The binding site on this profilin from Lacertinae lizards posed a mixed chemical problem: nonpolar and aromatic side chains on its helices, strands and loops lay among charged groups. A binder had to cover the former without stripping water from the latter and leaving them unpaired.

Target sequence: MNQTQSMLIDGLTRTKHVASAALIRIVDGNILATTPGFNIQSQALVFLQAFFKELLQVRRDGLYFKDRYYKCVRADDHSIYLKGKDNGVILAKTGTFIVVGTYAQGMYPSVCVEAVEKLADYFRAKGN

Starting design, a 64-residue minibinder with three helices: NPPKEYLEGLKAFSEASGKKFSPQNPLKHYKRMVDLYKESGVSEKDYKEILKEYKEFKKYIDSL

All structures and effects on binding described here were computed, and only experiments could confirm them. Each mutation was made in the current lead, initially the starting design, and compared with it.

## Trial 1: M33->E

Binder M33, in helix 2, lay against target Y81, S110 and V113. With glutamate there, predicted affinity was lower. The variant could not be placed reliably on the target, but a likely cost was burying a charge against a largely nonpolar patch.

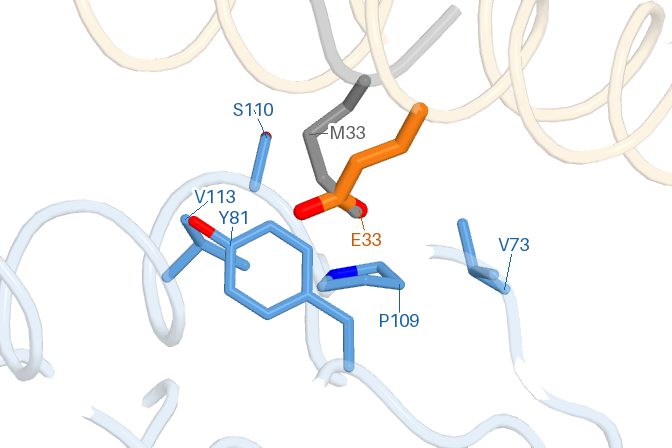
M33->E, with the old side chain in gray, the new one in orange, and target V73, Y81, P109, S110 and V113 in blue. These views use one predicted model apiece and draw its polar contacts as dashes; the text goes by what most predictions agree on, which may be fewer bonds.

## Trial 2: E5->D

This mutation shortened E5 in binder helix 1, which only grazed target T15. It was predicted to impair binding, and the modelled complex was uncertain. So marginal a contact did not explain the result, although aspartate's lower helix propensity may have contributed.

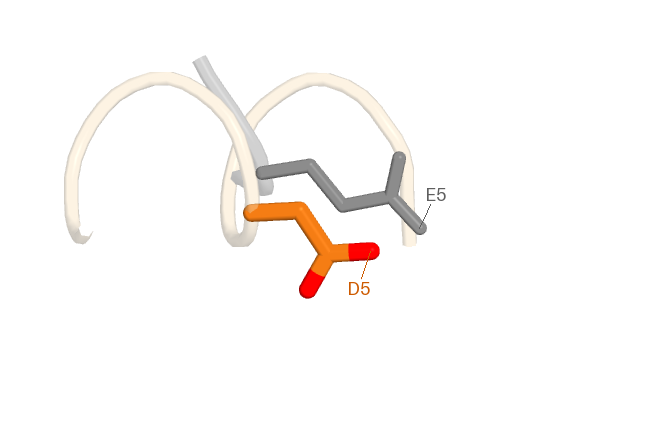
E5->D, with the variant overlaid on the earlier design's pose and no target residue near enough to draw.

## Trial 3: L36->E

L36, in binder helix 2, rested on target R74 and Y81. Predicted affinity fell when it became glutamate, and no dependable binding geometry emerged. Any attraction to the arginine apparently failed to make up for the loss of leucine's nonpolar surface.

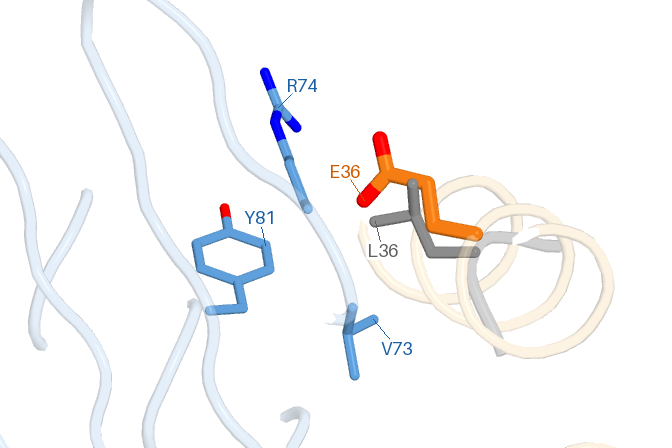
L36->E beside target V73, R74 and Y81.

## Trial 4: L36->Q

The same binder leucine, in contact with target R74 and Y81, was next replaced by neutral glutamine. This variant was inferior by the score, and its position on the target was unresolved. Since both polar replacements did worse, the position probably depended on hydrophobic packing, beyond simply avoiding a charge.

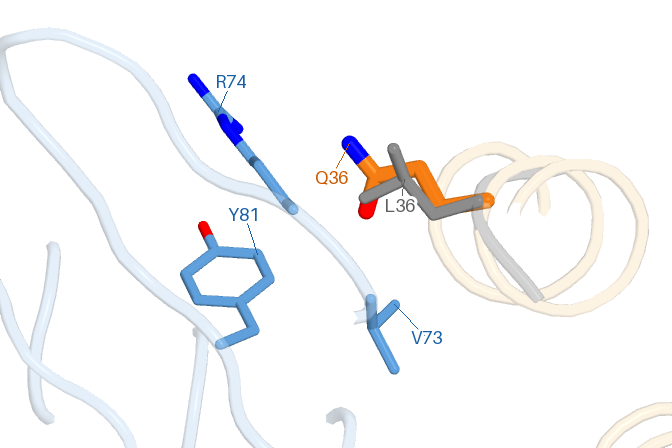
L36->Q beside target V73, R74 and Y81.

## Trial 5: M33->F

Phenylalanine replaced binder M33 at its contact with target Y81, S110 and V113. The mutation was predicted to be damaging and gave no trustworthy model of the complex. Hydrophobicity alone seemed insufficient here, perhaps because a rigid ring could not fit the space that flexible methionine occupied.

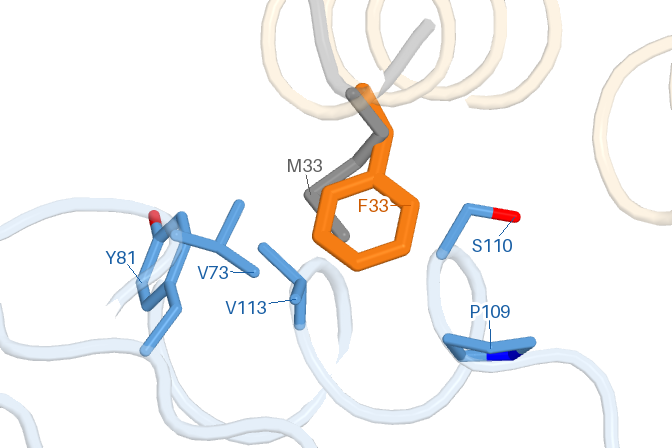
M33->F among target V73, Y81, P109, S110 and V113.

## Trial 6: Y30->H

Y30, in binder helix 2, leaned on target S110. With histidine in its place, predicted affinity rose, and the variant became the current lead.

H30 kept the contact with S110. Elsewhere, binder I50 met target P109 and binder E56 formed a hydrogen bond to target Y108, while binder P2 lost touch with Y108. The smaller ring may have let helix 3 settle closer to the target.

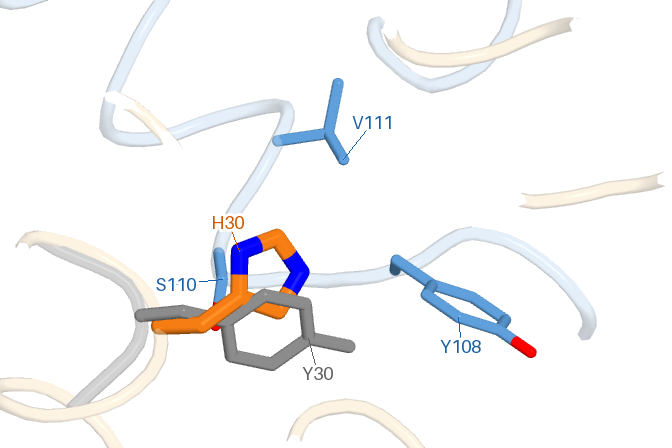
Y30->H near target Y108, S110 and V111.

## Trial 7: I50->E

In the current lead, I50 of helix 3 touched target P109. Changing it to glutamate was predicted to impair binding, and left the bound arrangement in doubt. Proline's ring offers nonpolar surface and no hydrogen-bond donor, so it was probably a poor partner for a carboxylate.

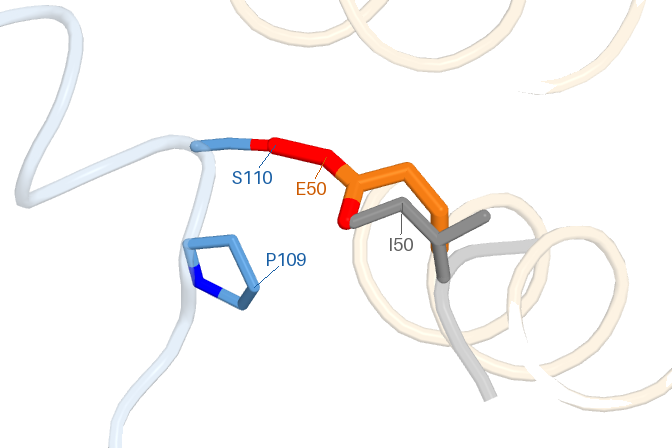
I50->E next to target P109 and S110.

## Trial 8: S17->L

S17, in binder helix 1, contacted only target Y122. Predicted affinity was much higher with leucine, and the mutation was carried forward alongside H30.

L17 reached target K118 and L119 as well as Y122. The gain came despite the loss of binder I50's contact with target P109 and binder E56's hydrogen bond to target Y108. Leucine probably covered a hydrophobic patch, including the lysine's hydrocarbon stem, that serine had left open. It also favors helices more than serine does.

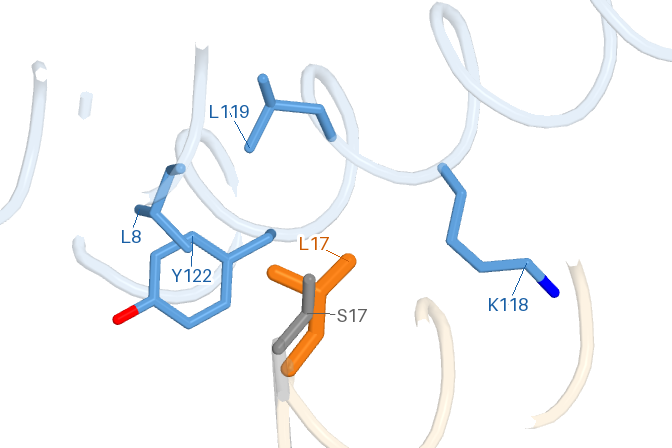
S17->L with target L8, K118, L119 and Y122.

## Trial 9: E53->D

Binder E53, in helix 3, lay against target Y108. Shortening it to aspartate was predicted to be tolerated, with no clear advantage, so the current lead was kept. D53 still touched Y108, while binder K19 gained a contact with target Y122 and binder Y37 a hydrogen bond to target Y103. Either acidic side chain appeared adequate, and the added contacts brought no evident benefit.

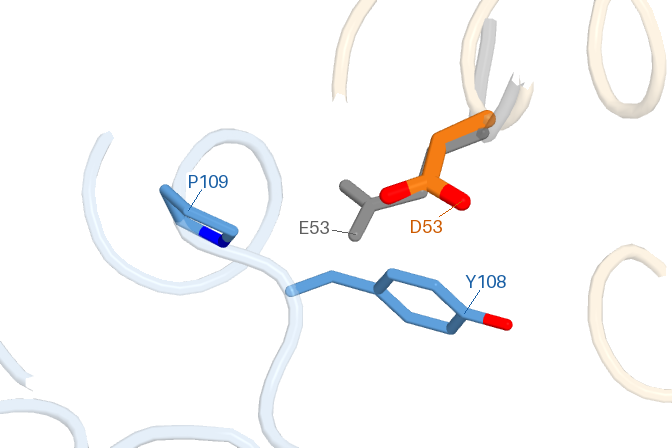
E53->D beside target Y108 and P109.

## Trial 10: M33->L

Binder M33 now contacted target Y81, P109, S110 and V113. Its replacement by leucine was predicted to improve binding, and this variant became the current lead.

L33 retained all of those partners. Binder H30 gained a hydrogen bond to target S110, and binder P2 and I50 regained target Y108 and P109, respectively. Contacts of binder Y6 with target H17 and binder H29 with target V113 were lost. Taken with the glutamate and phenylalanine results, this suggested a preference for a medium-sized aliphatic group, with leucine perhaps giving up less flexibility on binding than methionine.

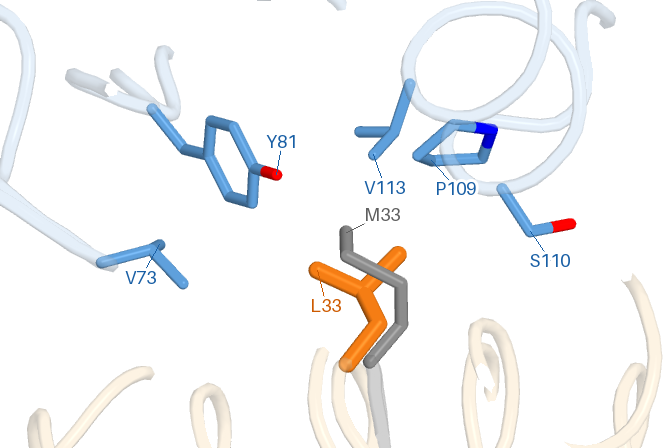
M33->L among target V73, Y81, P109, S110 and V113.

## Trial 11: E53->M

Methionine removed the charge of binder E53, the helix 3 neighbor of target Y108. Predicted affinity fell sharply, and no reliable complex was obtained. Because aspartate had been tolerated, a negative charge or at least polarity seemed to matter more than length, although the contact with Y108 did not reveal why.

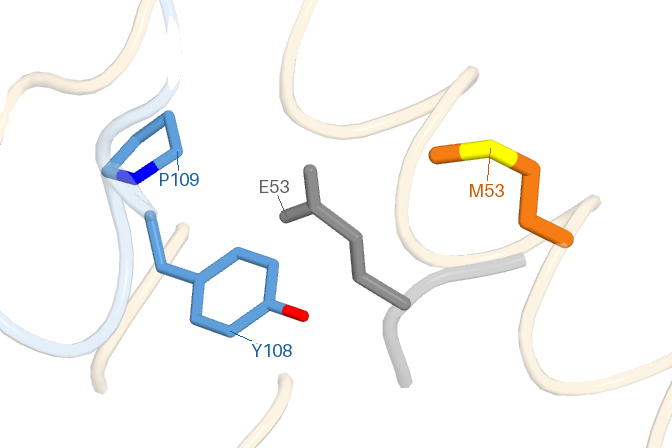
E53->M overlaid on the earlier design's pose, with target Y108 and P109.

## Trial 12: Y6->A

Y6, in binder helix 1, sat against target Y108 and V111. Trimming it to alanine was predicted to be advantageous, and A6 was kept in the current lead.

A6 touched Y108 but no longer V111, and binder L33 lost its contact with target V113. These losses did not account for the improvement. The tyrosine may have crowded the interface, or alanine may have stabilized the helix.

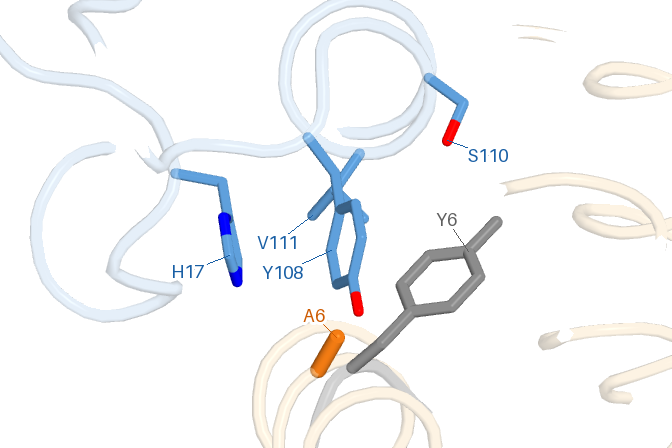
Y6->A near target H17, Y108, S110 and V111.

## Trial 13: D46->E

D46, in binder helix 3, lay against target K83 and formed a salt bridge with it. Predicted affinity was essentially unchanged with glutamate, which was not carried forward. The longer side chain bridged to both target K71 and K83, but the backbone hydrogen bond from binder S40 to K71 disappeared. One polar interaction may simply have been traded for another.

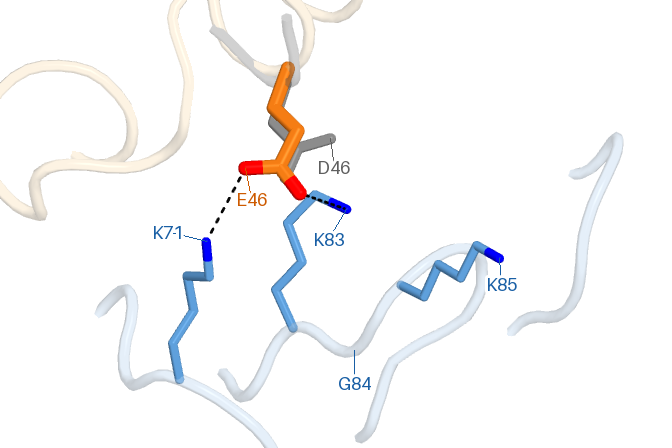
D46->E with target K71, K83, G84 and K85.

## Trial 14: H29->N

Binder H29, in helix 2, rested on target E114 and was hydrogen-bonded to it. The asparagine variant was about level by the score, so histidine stayed. N29 preserved the hydrogen bond without the packing, suggesting that the bond mattered more than the ring.

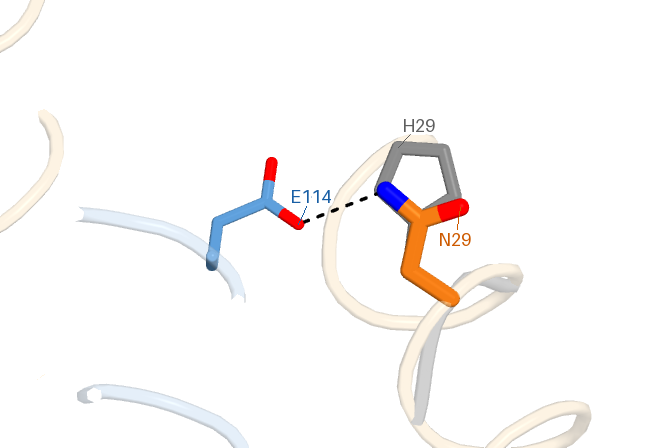
H29->N opposite target E114.

## Trial 15: P2->K

P2, at the start of binder helix 1, touched target Y108. Predicted affinity was lower with lysine. K2 nevertheless kept that contact, reached target H17 and formed a hydrogen bond to the backbone of target G106. Binder E5 also met target K16, and binder E56 hydrogen-bonded to Y108. The contacts left the decline unexplained; possibly rigid proline suited the start of the helix better than flexible lysine.

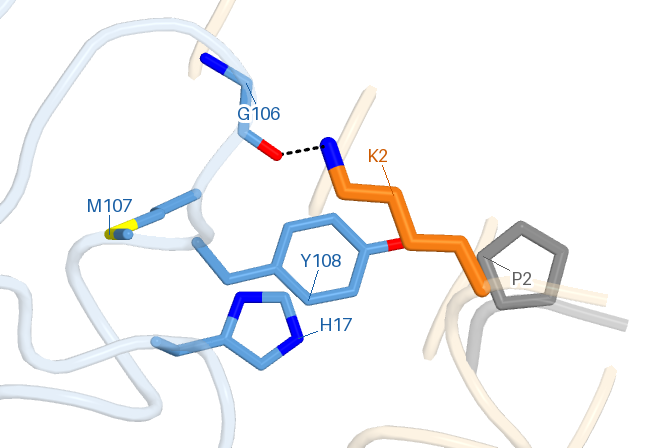
P2->K near target H17, G106, M107 and Y108.

## Trial 16: P26->F

P26, in binder helix 2, contacted target E114. Phenylalanine made little difference to predicted affinity, and the current lead was retained. F26 spread across target S110, V111 and E114, but the extra coverage may have been offset by the loss of proline's constraint on the backbone.

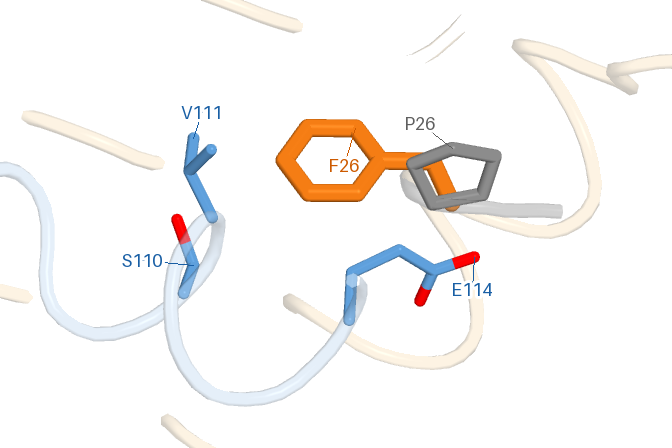
P26->F against target S110, V111 and E114.

## Trial 17: H29->K

Lysine replaced binder H29, which touched and hydrogen-bonded to target E114. The mutation was predicted to be severely damaging, and the binder's placement became uncertain. Although lysine could in principle pair with glutamate, the results with histidine and asparagine suggested that this spot suited a compact, largely neutral hydrogen-bonding group.

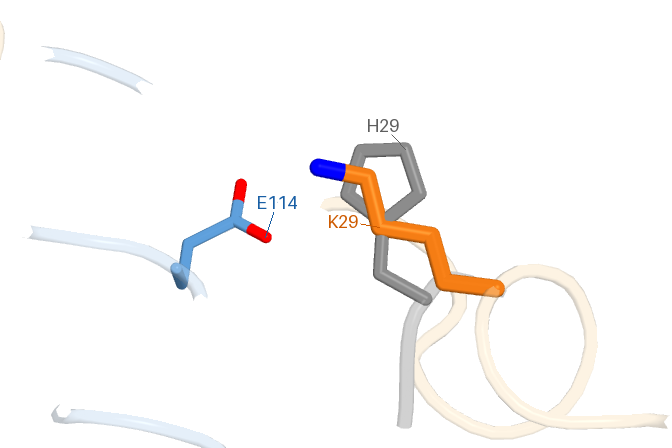
H29->K overlaid on the earlier design's pose, with target E114.

## The final design and its interface

The best design overall came from trial 12 and combined Y6->A, S17->L, Y30->H and M33->L. Its predicted affinity was much higher than that of the starting design, and its interface was modelled with confidence.

Final sequence: NPPKEALEGLKAFSEALGKKFSPQNPLKHHKRLVDLYKESGVSEKDYKEILKEYKEFKKYIDSL

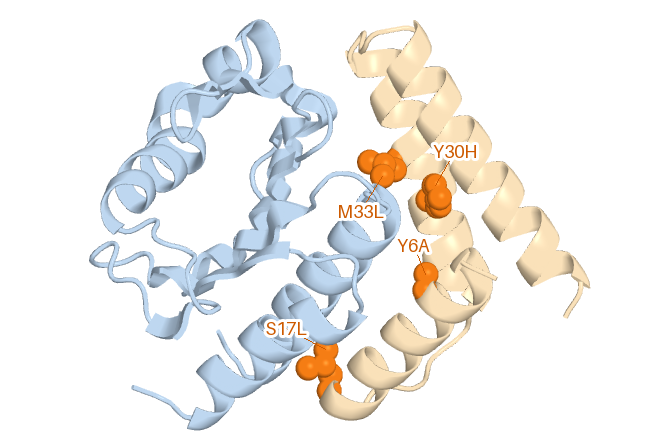
The whole final complex, with the target in pale blue, the binder in pale orange and the side chains that differ from the start as orange spheres.

The predictions favored nonpolar coverage of two areas. On the target's helices, leucine at binder position 17 covered target K118, L119 and Y122, alongside the untested binder residues L10 and F13. Toward the strands, leucines at binder positions 33 and 36 shared target Y81, while binder I50 covered target P109 nearby. Smaller side chains were favored at binder positions 6 and 30: alanine beside target Y108 and histidine beside target S110.

Around this packing, the predictions favored histidine or asparagine at binder position 29 for a hydrogen bond to target E114. Either acidic residue served at binder position 46, opposite target K83, and at position 53, beside target Y108. Binder P2 and E5 were each preferred to the one alternative tried.

The changes to avoid, by these predictions, were glutamate at binder positions 33, 36 and 50, glutamine at 36, a bulky aromatic ring at 33, and especially lysine at 29 or methionine at 53. Added contacts alone did not reliably raise predicted affinity, and matching each side chain's size and polarity to its patch of the target appeared to be the better guide.